# How a nanobody meets a DUF2511 domain-containing protein

The starting design is a 126-residue nanobody (VHH) that rests its CDR2 and CDR3 loops against a largely helical surface of a DUF2511 domain-containing protein from Pseudomonadota. Every structure and outcome here comes from computation, and none from measurement.

Target sequence: MKNWFIVLAVACAASPAVAQDFPGAMIADFYMENFSTPKGWTLSYKGNERGTQVFVMDRDLDAFPQPGFLQPIEQLRRVMCGDEALKAMIAAGTIVRVDARDKQDGKTSVTKGPQLTRC

Starting nanobody: QVQLQESGGGLVQAGGSLRLSCAASGRTLSSYSVGWYRQAPGKEREFVATISRRGYTAYADSVKGRFTISRDNAKNTVYLQMNSLKPEDTAVYYCAAISSKLFLSLLGGDKYVDYWGQGTQVTVSS

A model of the two together, with the target as the first chain:
Amino acid sequence: MKNWFIVLAVACAASPAVAQDFPGAMIADFYMENFSTPKGWTLSYKGNERGTQVFVMDRDLDAFPQPGFLQPIEQLRRVMCGDEALKAMIAAGTIVRVDARDKQDGKTSVTKGPQLTRC
Amino acid sequence: QVQLQESGGGLVQAGGSLRLSCAASGRTLSSYSVGWYRQAPGKEREFVATISRRGYTAYADSVKGRFTISRDNAKNTVYLQMNSLKPEDTAVYYCAAISSKLFLSLLGGDKYVDYWGQGTQVTVSS
């Protein structure tokens, strides 16, 4: 079980009393590395907001206009529920969300996404 | 099919620095995550550092802040910069190529390694 604890999000930047950190940046890299993404979409990890792990999907809609039916949360669902270790994190009670950060007409706007609580 | 050759090992005083190189031949490393592992005499091989295909890095707690992994895909080479070396860092260092697309493979599990290098000795004297 050499790496089991890293799946439990151990990244301590604070005191030992801080709960083990969720590996959000690593999950975002894993998504970008191993999954086909819509053109102009980039996933990053923002942080923990009151128990919800928040990701941001940057979307360049000026360069790559897209139909509205593609949803950022479904991209995260594919990665979290398609990998046994990440699926186990969701089953253990991890709550994630993806906010859209859209670039359109040279302006940036942020739309809060729904929560993913189960696969 | 991928041959990995480590270099840059040697004898160094405690507090010193070394840079290890892992050069690949046969195939490009750009499609692999690359890890560094080490094995001291009588001990199991342990994870040191990894760099993903996109450049995301992870480190063992024992080396964080002292070691830096980097990659140069144009030279088909991965580096391990080792600073503030301690006698406890004495080991044979191996580079490893990993093609697995499982999340756990980013965390340096050696069972996911497709190819190992031959190893280079690092000795840190007090």

Numbering runs sequentially along each chain, without an antibody scheme. In CDR2, binder residues S52, R53, R54 and Y56 face a helix carrying the target's acidic D29 and E33. In CDR3, F103, L106 and L107 gather around the target's hydrophobic M26, with F30 close by. Each design below makes one replacement in the parent sequence, meaning the best design up to that point.

## Around target N34, M26 and E33

The first design changes K to N at position 101, where the CDR3 lysine lies against target N34. Its predicted binding falls far short of the parent sequence's, and it has no reliable placement on the target. Asparagine is shorter and uncharged, so the loss may involve reach, charge or both.

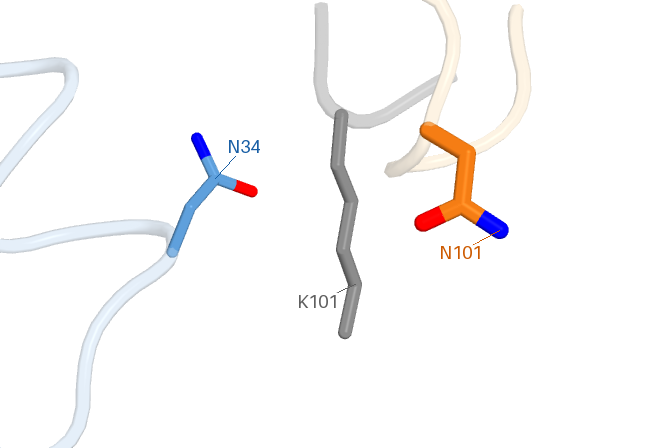
K to N at position 101 is laid onto the earlier pose near target N34, with the old side chain gray, the new one orange and target residues blue. Throughout, dashed lines are the polar contacts of just the one model drawn; the text counts only contacts that most of the models share.

Next comes L to I at position 107, a CDR3 leucine touching target I6 and M26. This is a probable impairment of binding. The pose moves, and isoleucine keeps only the M26 contact. Branching closer to the backbone may make it harder to reach both partners.

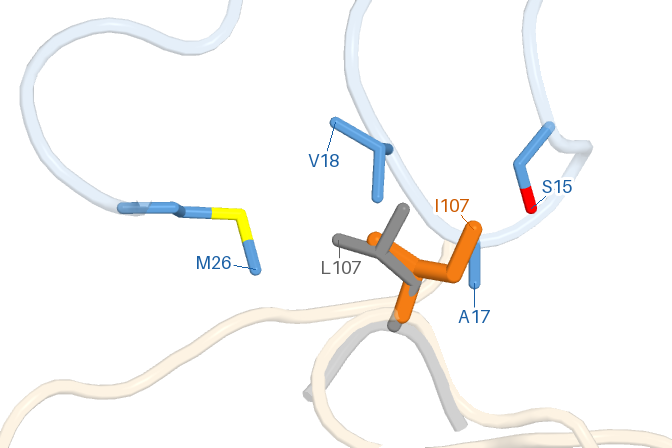
L to I at position 107 appears with target S15, A17, V18 and M26, the old binder laid onto the new pose.

Changing R to L at position 54 replaces a CDR2 arginine that leans on target M32 and E33. The computed effect on binding is strongly unfavorable, and no dependable complex emerges. Leucine could in principle sit against methionine, so I suspect it is the positive charge or longer reach that is missed beside this acidic helix.

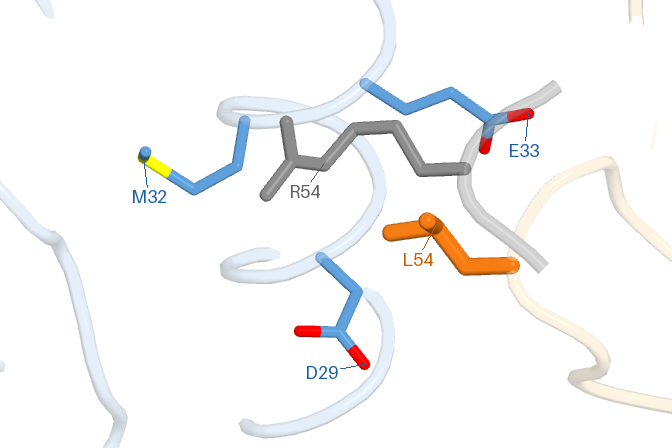
R to L at position 54 is shown with target D29, M32 and E33.

Another design changes K to L at position 101, again opposite target N34. Binding is expected to drop sharply relative to the parent sequence, and the docking becomes uncertain. A polar and a hydrophobic substitute both fare badly, which suggests a need for lysine's length or charge. The starting design remains the parent sequence.

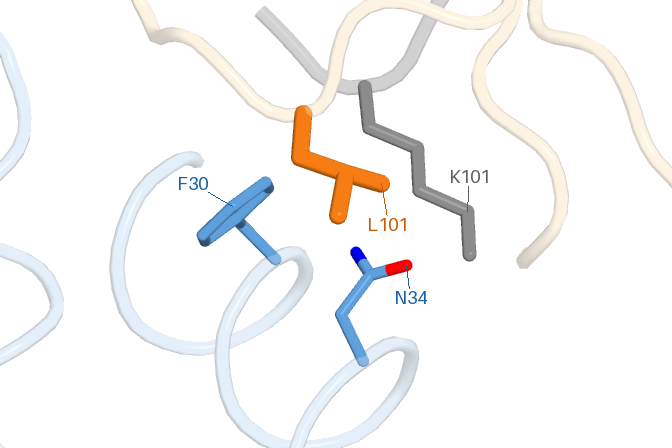
K to L at position 101 is shown beside target F30 and N34.

## The acidic helix face and the neighboring hydrophobic patch

Consider S to T at position 52, where the CDR2 serine hydrogen-bonds to target D29. In this binder, the replacement is predicted to improve binding. Threonine keeps the hydrogen bond and also nestles against D29, while the pose adjusts and binder R54 gains a salt bridge to the same aspartate. The extra methyl group plausibly tightens the fit without sacrificing the hydroxyl. T52 becomes part of the parent sequence.

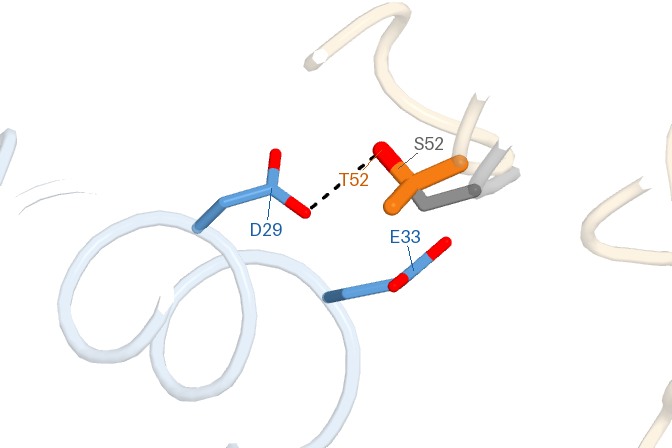
S to T at position 52 is shown with target D29 and E33.

The next replacement is F to L at position 103. This CDR3 phenylalanine sits among target P23, M26, I27, F30 and L86, and its backbone hydrogen-bonds to target D83. Placed in the parent sequence, leucine shifts modelled binding steeply downward, leaving no trustworthy pose. It is still hydrophobic, but probably cannot fill this pocket as the broad, flat ring does.

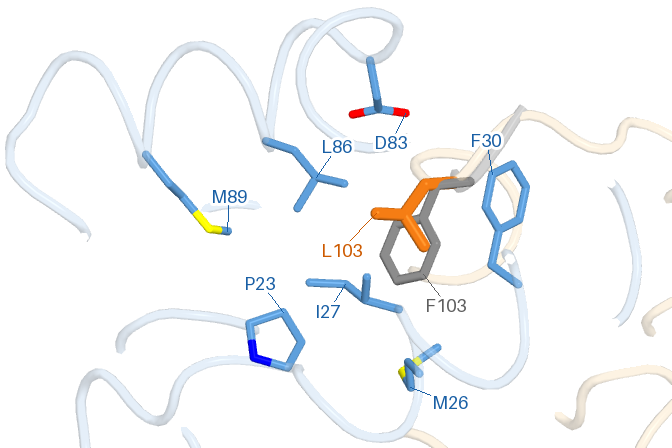
F to L at position 103 is shown among target P23, M26, I27, F30, D83, L86 and M89.

With L to V at position 107, the leucine being replaced touches target L8 and M26 in the current pose. The variant is predicted to bind less well than the parent sequence. The binder repositions, and valine reaches only M26. This echoes isoleucine, the other beta-branched substitute, and suggests that leucine's shape helps it span from the helix to the target's N-terminal segment.

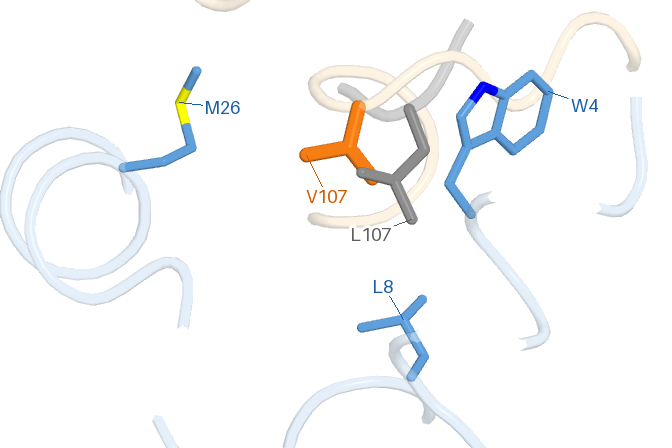
L to V at position 107 is shown with target W4, L8 and M26.

Now take R to Y at position 53. This CDR2 arginine lies along target E33, forms a salt bridge with it and hydrogen-bonds to it through the binder backbone. It also hydrogen-bonds to target N34. The prediction is a severe impairment, with no convincing bound arrangement. Tyrosine can make hydrogen bonds but cannot pair charges with glutamate, and its rigid ring may fit poorly here.

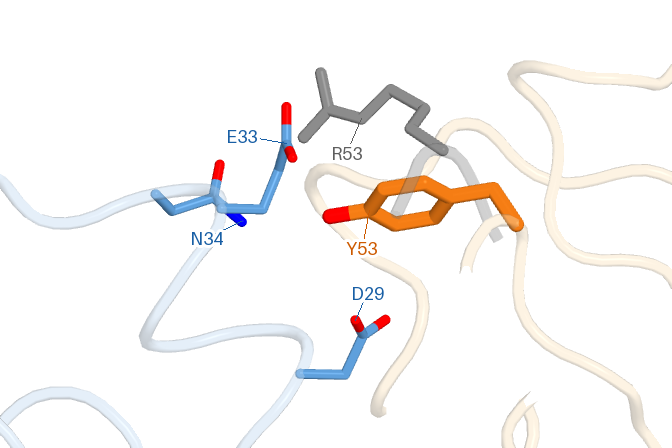
R to Y at position 53 is shown with target D29, E33 and N34.

Changing L to W at position 107 again replaces the leucine between target L8 and M26. The modelled effect on binding is very unfavorable, and the binder cannot be placed with confidence. Tryptophan may simply be too bulky. Taken with isoleucine and valine, it suggests that hydrophobicity alone is not enough here, and the parent sequence keeps L107.

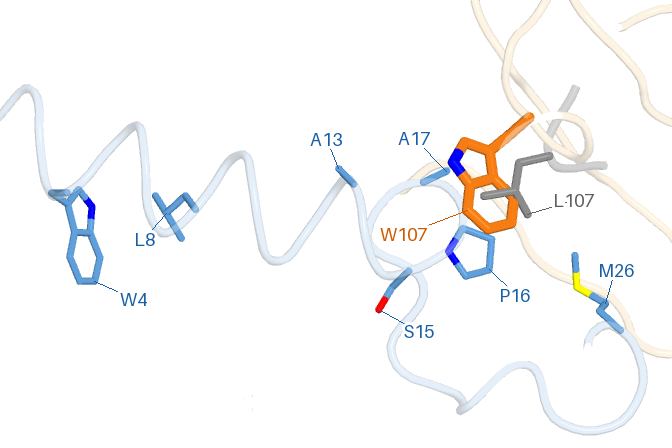
L to W at position 107 is shown with target W4, L8, A13, S15, P16, A17 and M26.

## The rim of the interface

The replacement of G with S at position 109 alters a CDR3 residue that has no consistent contact with the target. Binding is expected to increase relative to the parent sequence. The pose changes, yet serine finds no lasting partner either, so the contacts do not explain the gain. One possibility is that serine restricts a flexible loop. S109 is carried forward alongside T52.

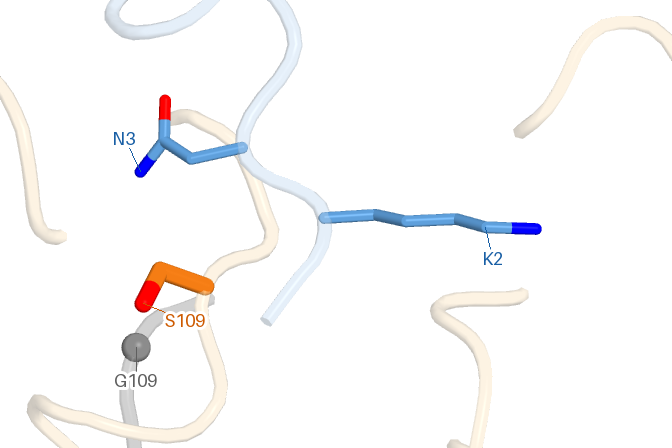
G to S at position 109 is shown with target K2 and N3.

Next is L to G at position 102, where the CDR3 leucine only grazes target F30 and D83. Introducing glycine is predicted to impair binding. The same faint contacts persist, so they offer no explanation. Glycine may loosen the backbone right beside binder F103, or remove support within the loop.

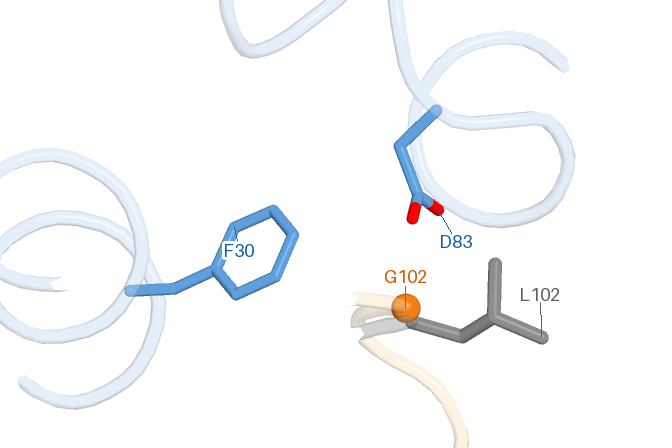
L to G at position 102 is shown near target F30 and D83.

In CDR2, A to F at position 58 enlarges a residue that just brushes target M26. In the parent sequence, this shifts computed binding unfavorably. The ring does settle against M26, so contact alone does not account for the result. Its bulk may carry a cost in crowding nearby residues. The parent sequence retains both A58 and L102.

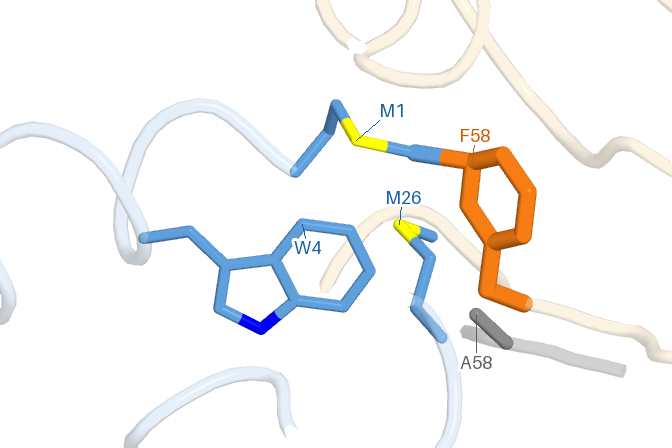
A to F at position 58 is shown with target M1, W4 and M26.

## The surface surrounding target M26

Changing L to D at position 106 replaces a CDR3 leucine that covers target M26 and F30. This design's predicted binding lags far behind that of the parent sequence, and no well-defined complex results. The likely problem is that aspartate would have to shed water against two nonpolar side chains that cannot compensate its charge.

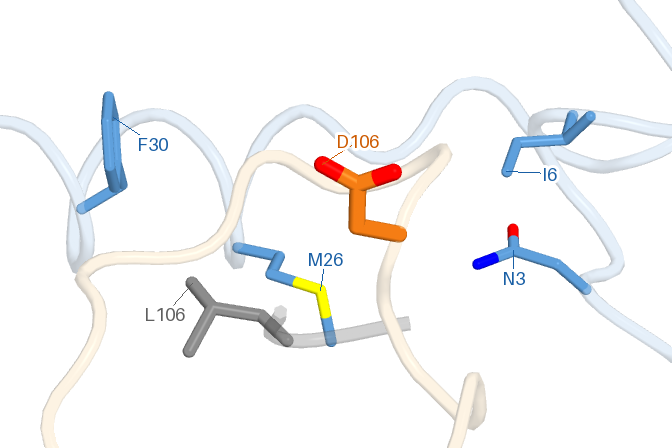
L to D at position 106 is laid onto the earlier pose, with target N3, I6, M26 and F30.

Then comes F to V at position 103, whose ring still contacts target P23, M26, I27, F30 and L86, with a backbone hydrogen bond to D83. The probable result is a major loss of binding. The placement is too uncertain to read contacts from, but valine is smaller even than leucine and presumably leaves much of the pocket empty.

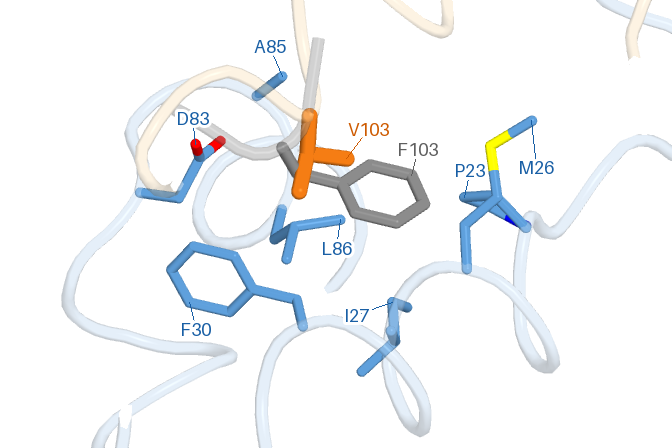
F to V at position 103 is shown among target P23, M26, I27, F30, D83, A85 and L86.

Changing F to G at position 103 removes the side chain from that same pocket altogether. The calculated effect on binding is heavily unfavorable, again without a credible pose. Glycine could in principle keep the backbone bond to target D83, which suggests that this bond cannot stand in for the ring. F103 stays in the parent sequence.

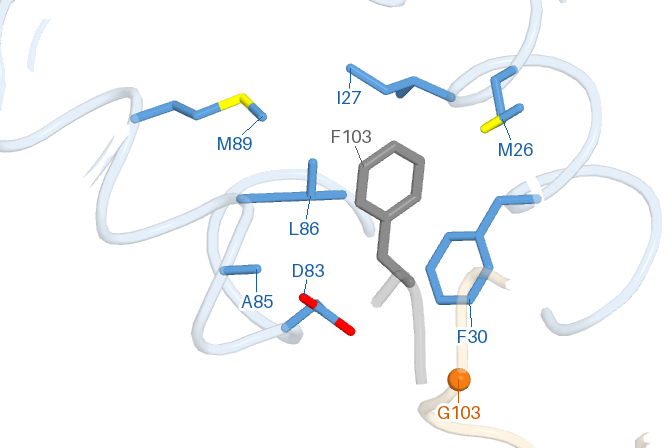
F to G at position 103 is laid onto the earlier pose, with target M26, I27, F30, D83, A85, L86 and M89.

Over in CDR2, Y to S at position 56 replaces a tyrosine resting on target A25, M26 and D29. Binding is expected to rise above that of the parent sequence. Serine touches the same residues and adds hydrogen bonds, reaching the backbone of A25 and engaging D29 through both its side chain and its own backbone.

As the pose shifts, binder T52 and A58 come against target M26, while binder L104 loses its contact with target A85. My reading is that the smaller side chain lets CDR2 approach the helix closely enough for these short polar interactions. S56 joins T52 and S109 in the parent sequence.

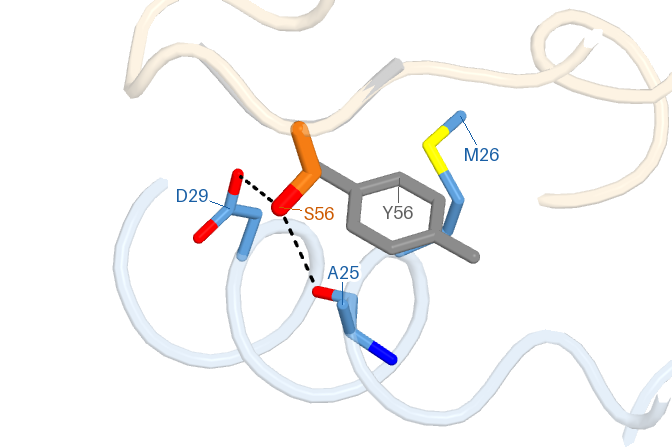
Y to S at position 56 appears with target A25, M26 and D29, the old binder laid onto the new pose.

On this updated background, F to L at position 103 comes up again. The phenylalanine has the same target partners: P23, M26, I27, F30 and L86, plus D83 through its backbone. The replacement moves predicted binding far below that of the parent sequence. This time there is a readable, shifted pose, in which leucine keeps I27, F30, L86 and the D83 bond but loses P23 and M26. That supports the inference that the ring is needed to span the whole pocket.

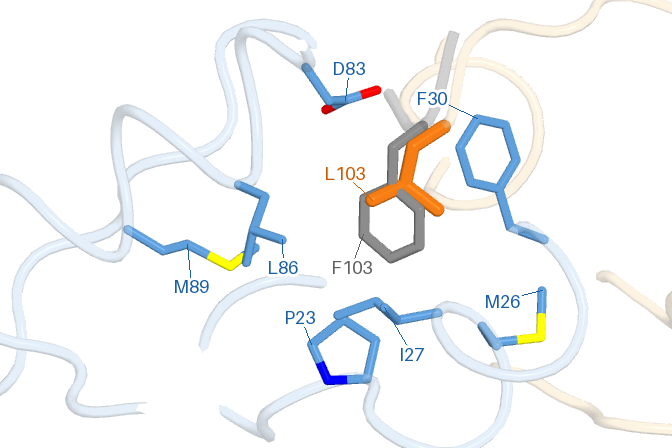
F to L at position 103 is shown with target P23, M26, I27, F30, D83, L86 and M89.

## The interface as a whole

The best design combines S to T at position 52, Y to S at position 56 and G to S at position 109. It is predicted to bind far better than the starting design, and its interface is modelled with confidence. In that model, framework residue K64 forms a salt bridge with target D21, and binder L107 now lies against target F5.

Best design: QVQLQESGGGLVQAGGSLRLSCAASGRTLSSYSVGWYRQAPGKEREFVATITRRGSTAYADSVKGRFTISRDNAKNTVYLQMNSLKPEDTAVYYCAAISSKLFLSLLGSDKYVDYWGQGTQVTVSS

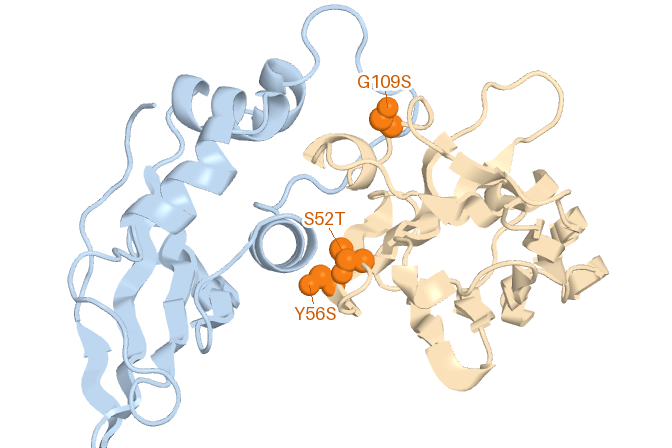
The whole final complex shows the target in pale blue and the binder in pale orange, with side chains that differ from the start as orange spheres.

Against the target's acidic D29 and E33, the predictions favor a CDR2 that combines positive charge with compact hydrogen-bonding groups. That means arginine at binder positions 53 and 54, threonine at 52 and serine at 56, with a small residue at 58. Near target N34, they favor keeping lysine at binder position 101.

On the hydrophobic patch around target M26 and F30, they favor phenylalanine at binder position 103 and leucine at 106. Leucine is also the best residue tried at 107, although its partners vary with the pose. Positions with little direct contact count too, since L102 and S109 are each preferred to glycine, possibly because they steady CDR3.

The predictions argue against shrinking the binder's F103, putting an acidic residue at 106, or trading the basic residues at 53, 54 and 101 for neutral ones. They also disfavor beta-branched residues at 107 and large rings at 58 or 107, even where a ring adds contact with the target.